Mutating a minibinder against a Bacteroidota four helix bundle protein

The target is a four helix bundle protein from Bacteroidota.

Target sequence: MRNFKELKIWQKGFQIAINCFRITETFPQQEKFGLALQINKSGVSIPSNIAEGSSRSSDKDYNRFIEIALGSSFELETQLLIAREVKYGNQELIGNTLAILTEEEKMITAFRETLTTAEKPQAKS

Starting minibinder: DDDDDEEEIEEIKEELKKQKKELGKIFKKFAEAGADPETVKEAIEAVKKDFEGALEEAEEEDKEGGEEYAEVLKEFVEIAKKAQ

A model of the two together, with the target as the first chain:
């Protein structure tokens, strides 16, 4: 069983989720349950699914949760780009968070590949 | 009208307060997960401001938004519980 707290993808996902709360803190009040809620929902989903998958006994199950985390990262990227276009939130923090998110997406993709590769060599014997 | 709206709003407010209390516990674990203490402090303040805004919106009868926000906070709490 993997300790998800030691995974870089979880650590970055966790920082992304925190940054999302910091970004949406200054959104207009009418957006608290609109775009701000969408951003925080997607942001929390990333580390949440990485952690949930780490409790599973098979890499195949883990991969299913990692796919969900990756999908949430693409949703979040879109939502942050919208926030930037409409000038909601700290623009520098949005830019920094987008950079971290791009790295996270690459790392999650690479992590998924290790799950499928490790499964194949272990099927014999 | 009847009492349903007031009761639903109070349920949403109680859930939000519950999740705020749980987030305090979570932030102690963030330091163990490698989170910078200063970043954790800023996250606490940001969540408190968002929480106050969500309470205000729920009282203005945006009950569906309040419920969904409470679910987001609950999910965040869940990842911290699994970290223990």
């Amino acid at each position: 069983m993997r300790n998800f707290k030691e995974l870089k993808i979880w650590q970055k996902g966790f920082q992304i989720a925190i940054n999302c709360f910091r970004i949406t803190e200054t959104f207009p009040q009418q957006e608290k349950f609109g775009l701000a809620l969408q951003i925080n929902k997607s942001g929390v989903s990333i580390p949440s699914n990485i952690a949930e998958g780490s409790s599973r006994s098979s890499d195949k199950d883990y991969n299913r949760f990692i796919e969900i985390a990756l999908g949430s990262s693409f949703e979040l990227e879109t939502q942050l780009l919208i926030a930037r276009e409409v000038k909601y939130g700290n623009q520098e923090l949005i830019g920094n968070t987008l950079a971290i998110l791009t790295e996270e997406e690459k790392m999650i993709t690479a992590f998924r590949e290790t799950l499928t590769t490790a499964e194949k060599p272990q099927a014999k014997s | 009208d009847d009492d349903d709206d007031e009761e639903e709003i109070e349920e949403i407010k109680e859930e939000l307060k519950k999740q705020k209390k749980e987030l305090g516990k979570i932030f102690k674990k963030f330091a163990e997960a490698g989170a910078d203490p200063e970043t954790v402090k800023e996250a606490i303040e940001a969540v408190k401001k968002d929480f106050e805004g969500a309470l205000e919106e729920a009282e203005e009868e945006d009950k569906e938004g309040g419920e969904e926000y409470a679910e987001v906070l609950k999910e965040f709490v869940e990842i911290a519980k699994k970290a223990q």

All structures and outcomes here are computed, so treat them as plausible predictions that no experiment has checked.

1. G66L/I79V changes two helix 3 residues in the starting design, our first reference, which has no reliable docked position to read contacts from. Engineered into it, the pair is predicted to tighten binding. Leu66 rests on the target's Phe33, and Val79 on its Trp10, Phe14, Pro47 and Ser48. Covering these two largely hydrophobic patches probably anchors the helix. This mutant becomes the reference.

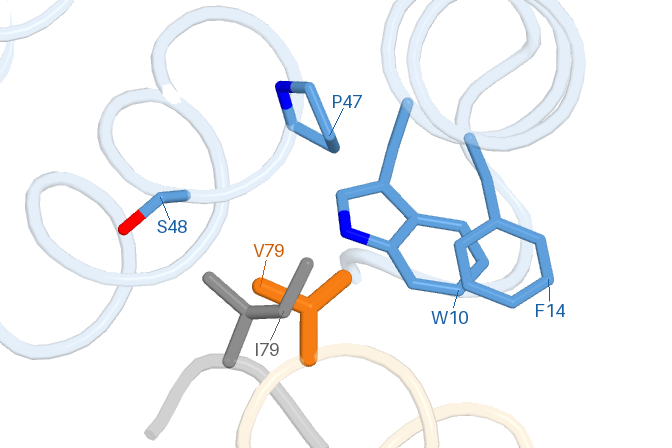
I79V beside the target's Trp10, Phe14, Pro47 and Ser48, with the old side chain gray, the new one orange and target residues blue. Only one of the repeated predictions is pictured each time, with dashes for its possible hydrogen bonds; only those that persist from model to model count as bonds in the text.

2. A46E/E68G replaces Ala46 in helix 2, which touches the target's Arg22, and Glu68 in helix 3, which touches its Leu37 and salt-bridges to its Lys41. This binder should bind far less avidly than the reference. It no longer docks convincingly. Glycine removes the salt bridge and may destabilize the helix, while glutamate may be too large for position 46.

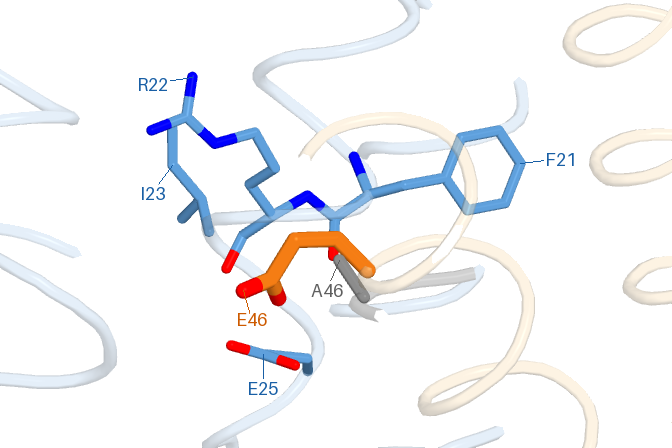
A46E near the target's Phe21, Arg22 and Glu25, with the mutant overlaid on the reference's pose.

3. E6K/D50N/A80V alters one residue per helix. Glu6 has no lasting target contact, Asp50 touches the target's Phe21 and pairs with its Lys32, and Ala80 touches its Phe14. The prediction: a better binder. Asn50 gives up the salt bridge but hydrogen-bonds to the target's Thr24, Asn40 and Phe21 backbone, plausibly because an amide can donate as well as accept. Val80 stays on Phe14 and Lys6 makes no steady contact. All three carry forward, their individual effects unresolved.

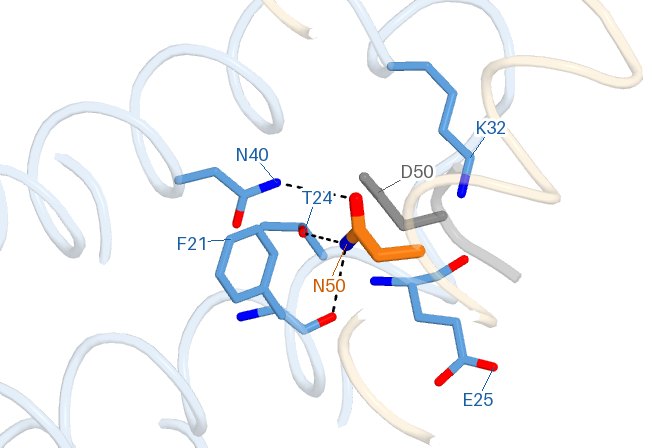
D50N among the target's Phe21, Thr24, Lys32 and Asn40.

4. A58I/F76Y/K82A changes loop residue Ala58, on the target's Phe33, and two helix 3 residues: Phe76, against its Phe14, Ile18, Phe21 and Val44, and Lys82, touching its Phe4 and salt-bridged to its Glu52. Modelled in complex, the mutant looks a much weaker binder. No dependable pose emerges. Burying a tyrosine hydroxyl among hydrophobic residues could be costly, though the other mutations may contribute.

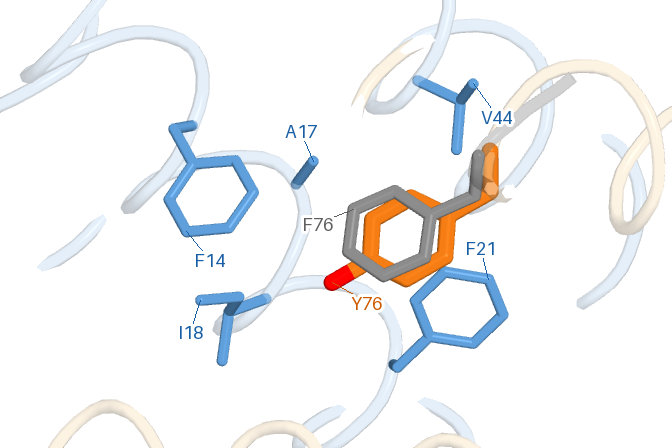
F76Y with the target's Phe14, Ile18, Phe21 and Val44.

5. G53L/Y69F replaces Gly53 in helix 2, which has no steady contact, and Tyr69 in helix 3, which touches the target's Phe33 and Leu37 and hydrogen-bonds to its Asn40. With both, predicted binding improves. Phe69 keeps only Leu37, while binder residues Leu53 and Ala54 form backbone hydrogen bonds with the target's Lys32. The binder's Glu42 and Ala46 also gain contacts, so helix 2 may be better seated, although helix 3 loses some packing. This is the new reference.

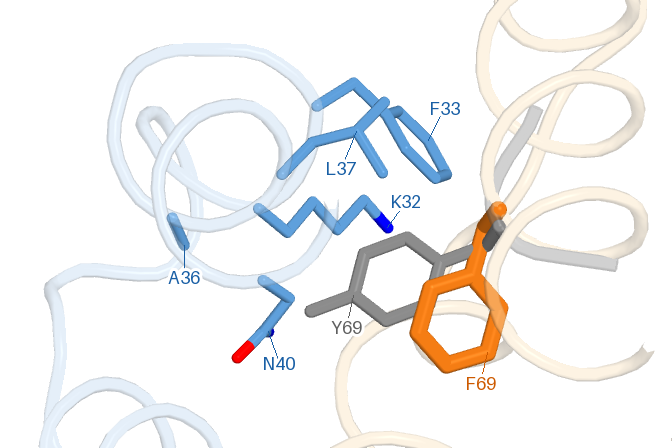
Y69F near the target's Phe33, Leu37 and Asn40.

6. L53G/E75K reverts Leu53, with its backbone bond to the target's Lys32, and reverses the charge of Glu75 in helix 3, which touches the target's Val44 and hydrogen-bonds to its Ser48. The computed call is weakened binding relative to the reference. Gly53 and Lys75 only graze their neighbors, and the binder's Ala54 also lets go of Lys32. The lost hydrogen bonds seem to outweigh packing regained along helix 3.

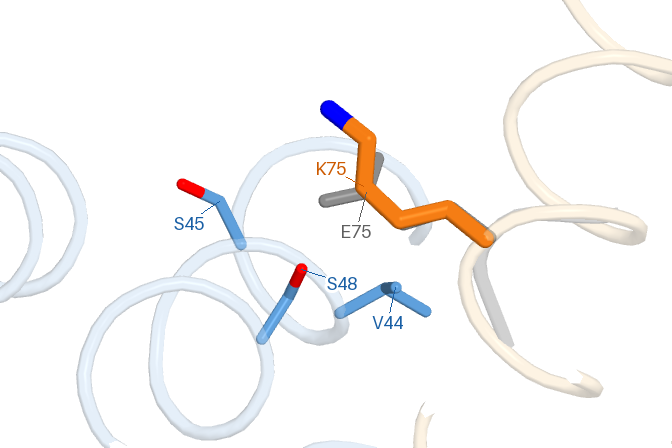
E75K beside the target's Val44, Ser45 and Ser48.

7. F51V shrinks a helix 2 residue with no persistent target contact. Built into the reference, it is expected to tighten binding. Val51 makes no contact either, but the binder's Val72 gains the target's Val44 while its Phe76 loses the target's Ala17. These shifts don't clearly explain the result, which may reflect repacking within the binder. Val51 is kept.

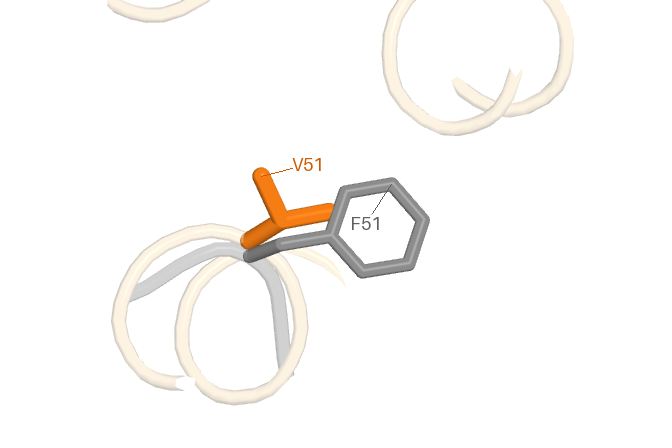
F51V, with no target residue close enough to draw.

8. N50I/G65A/V72Y replaces the hydrogen-bonding Asn50 and two helix 3 residues: Gly65, which skims the target's Phe33 and Leu37, and Val72, against its Asn40, Lys41 and Val44. The mutant should bind much less avidly than the reference. Its placement becomes uncertain. Isoleucine cannot reproduce the amide's hydrogen bonds, and the other two mutations add bulk where there may be little room.

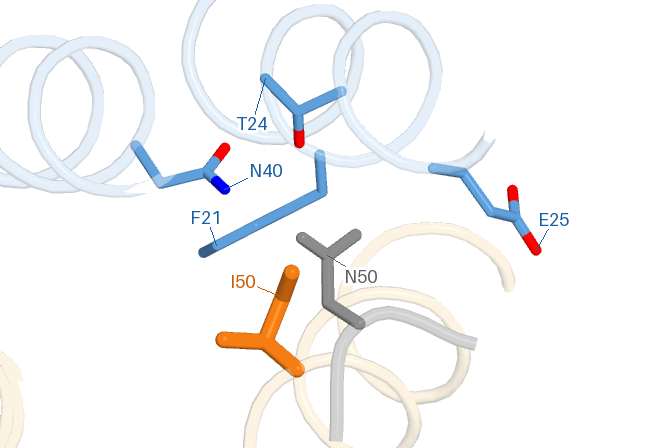
N50I with the target's Phe21, Thr24 and Asn40.

9. E59K flips the charge of a loop residue that has no regular contact with the target. The forecast: essentially no change in binding. Lys59 is equally uninvolved, presumably facing solvent. The backbone bond between the binder's Ala54 and the target's Lys32 disappears at little apparent cost. The reference keeps Glu59.

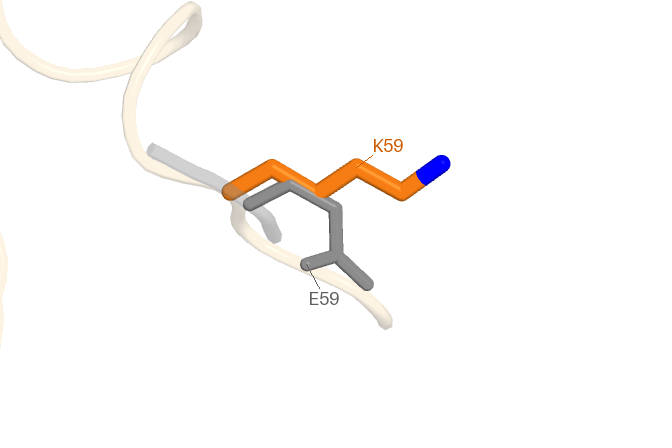
E59K, with no target residue within drawing range.

10. A54H enlarges a helix 2 residue that touches the target's Phe33 and bonds to its Lys32 through the backbone. In the modelled complex, this appears to be a weaker binder. His54 packs against both residues but lacks the bond. Further along, the binder's Glu42 loses its salt bridge to the target's Arg22, and its Ala46 leaves the target's Phe21. The ring probably nudges helix 2 out of place, so Ala54 stays.

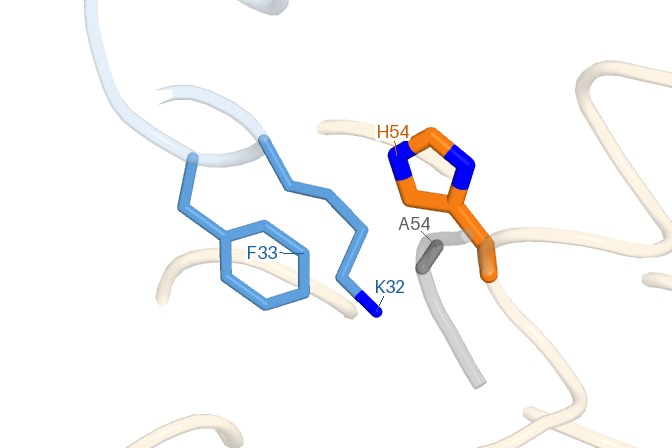
A54H next to the target's Lys32 and Phe33.

11. L53F/D62G/F69R changes Leu53, which contacts the target's Glu25 and Lys32, and the helix 3 residues Asp62 and Phe69, on its Phe33 and Leu37 respectively. With these, predicted binding weakens sharply. The model finds no trustworthy arrangement. Arginine puts a charge against a hydrophobic patch, glycine strips a side chain from it, and phenylalanine may crowd position 53. Any of them could be responsible.

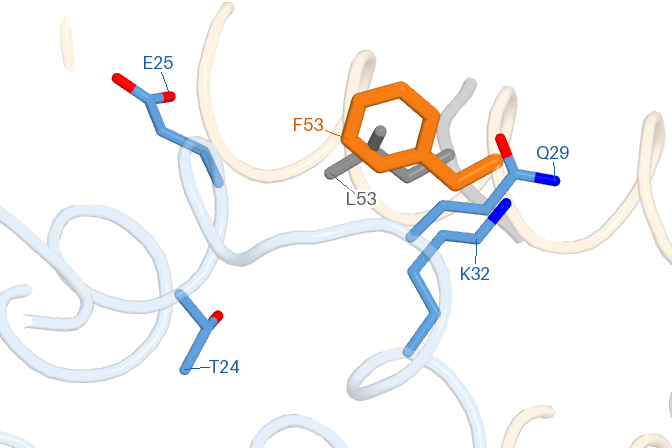
L53F near the target's Thr24, Glu25, Gln29 and Lys32.

12. D4E/F30L/K82A alters two helix 1 residues, Asp4 with no stable contact and Phe30 just brushing the target's Phe14, plus Lys82, which meets its Phe4 and Glu52. Binding is predicted to improve over the reference. Glu4 and Leu30 behave like their predecessors, and Ala82 keeps Phe4 without the salt bridge. The contacts don't account for the gain, but they suggest that bridge is dispensable and K82A alone is unlikely to explain mutant 4. All three are adopted.

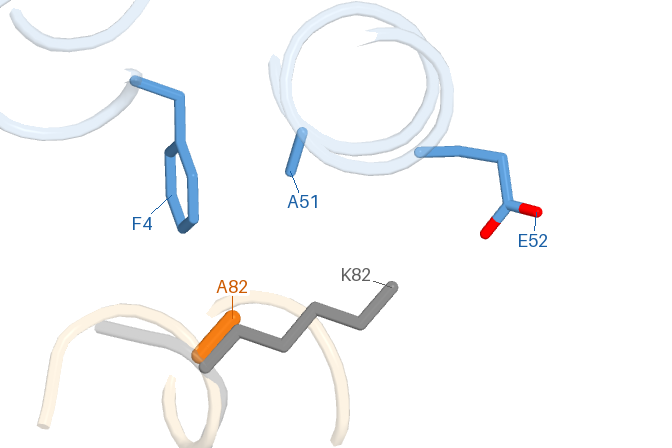
K82A with the target's Phe4, Ala51 and Glu52.

13. E56L/L73M replaces loop residue Glu56, which touches the target's Gln29 and makes backbone bonds with its Gln29 and Lys32, and Leu73 in helix 3, which has no steady contact. Introduced into the reference, the pair should roughly preserve binding. Leu56 loses the Gln29 bond, and Met73 reaches the target's Phe21 as the binder's Val47 leaves it. Gains and losses apparently cancel, and neither mutation is kept.

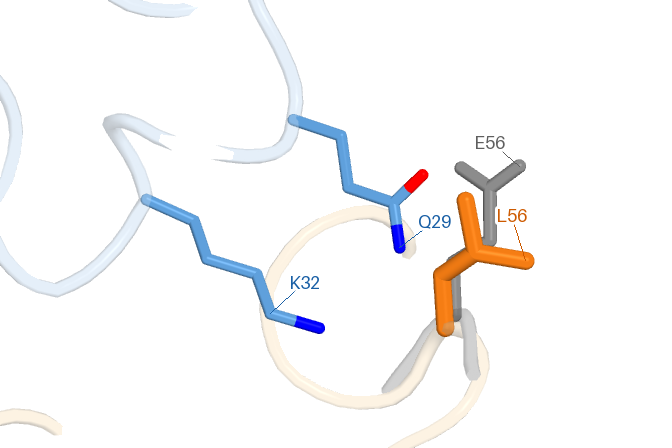
E56L beside the target's Gln29 and Lys32.

14. D62T/E75K changes Asp62, on the target's Phe33, and Glu75, on its Val44 and Ser48. This binder is expected to bind less avidly than the reference. Thr62 retains Phe33, but Lys75 again makes only glancing contact and loses the Ser48 hydrogen bond. The binder's Glu56 also releases the target's Gln29. The parallel with mutant 6 suggests Ser48 favors an acceptor here, although E75K is never tested alone.

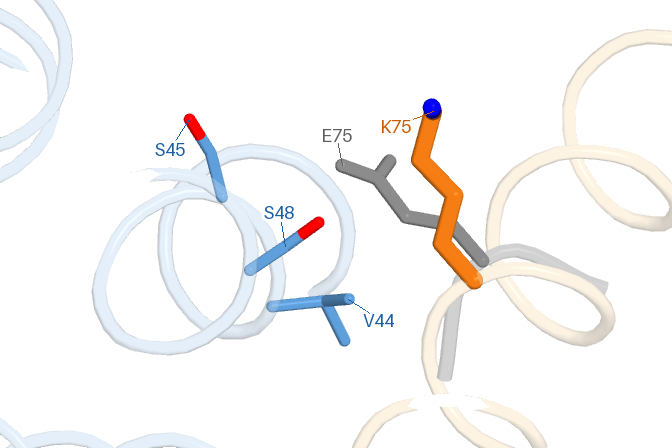
E75K near the target's Val44, Ser45 and Ser48.

15. A43L/A46R/L53V changes three helix 2 residues: Ala43 on the target's Ile18, Ala46 on its Phe21 and Arg22, and Leu53 by its Glu25 and Lys32. The computed verdict: a far worse binder. There is no credible docked pose. Enlarging both alanines may push the helices apart, and Arg46 would bring a like charge toward Arg22. Valine also suits helices less well than leucine.

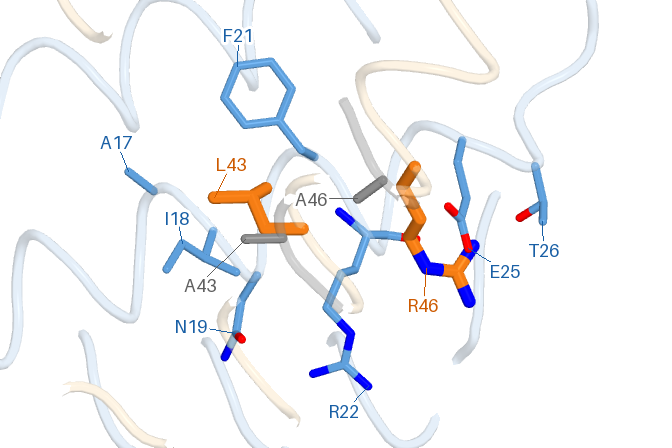
A46R and A43L near the target's Ile18, Phe21 and Arg22, with the mutant superposed on the reference's pose.

16. L30S/L66Q puts polar residues in place of Leu30, which grazes the target's Phe14, and Leu66, which lies on its Phe33. Modelled with the target, the mutant seems a much weaker binder. Gln66 still touches Phe33, Ser30 has no steady contact, and the binder's Glu56 and Gln84 lose backbone bonds to the target's Gln29 and Lys5. These changes seem modest for such a drop; poorer hydrophobic burial at the interface or within the binder may be the cause.

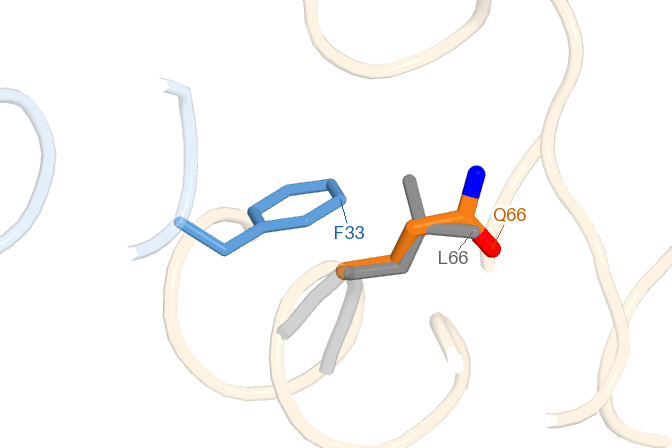
L66Q against the target's Phe33.

The best design overall is mutant 12, which accumulates the mutations of mutants 1, 3, 5, 7 and 12. It has a confidently modelled interface and is predicted to bind far better than the start.

Final sequence: DDDEDKEEIEEIKEELKKQKKELGKIFKKLAEAGADPETVKEAIEAVKKNVELALEEAEEEDKEGLEEFAEVLKEFVEVVKAAQ

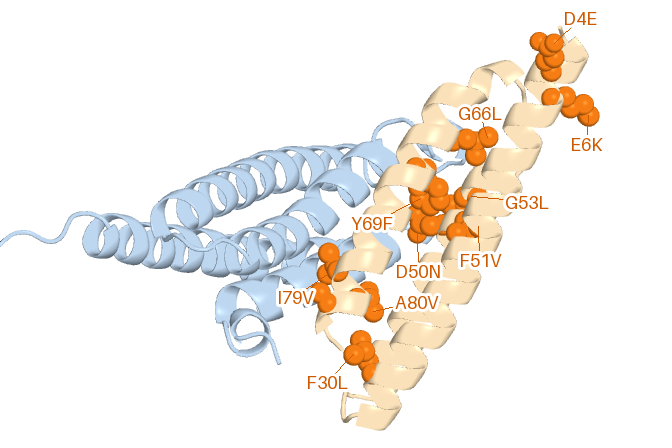
The final complex, with the target pale blue, the binder pale orange and side chains that differ from the start as orange spheres.

So what does this target want? The predictions favor an interface carried by the binder's helices 2 and 3, though most mutations come in groups, leaving individual preferences tentative. On helix 2, they favor small residues at 43, 46 and 54, facing the target's Ile18, Phe21, Arg22 and Phe33. An amide at 50 serves the target's Thr24, Asn40 and Phe21 backbone, while Leu53 sits by its Glu25 and Lys32.

On helix 3, the predictions favor hydrophobic side chains: Leu66 and Phe69 on the target's Phe33 and Leu37, Val72 and Phe76 around its Val44 and Phe21, and Val79 and Val80 on its Phe14. Glutamates at binder positions 42, 68 and 75 supply partners for the target's Arg22, Lys41 and Ser48, respectively.

The models argue against bulk at binder positions 43, 46, 54 and 72, polar groups at 66 and 76, arginine at 69 and lysine at 75. Away from the interface, the charge at 59 seems to matter little, yet valine is favored over phenylalanine at 51, so the binder's own packing deserves attention too.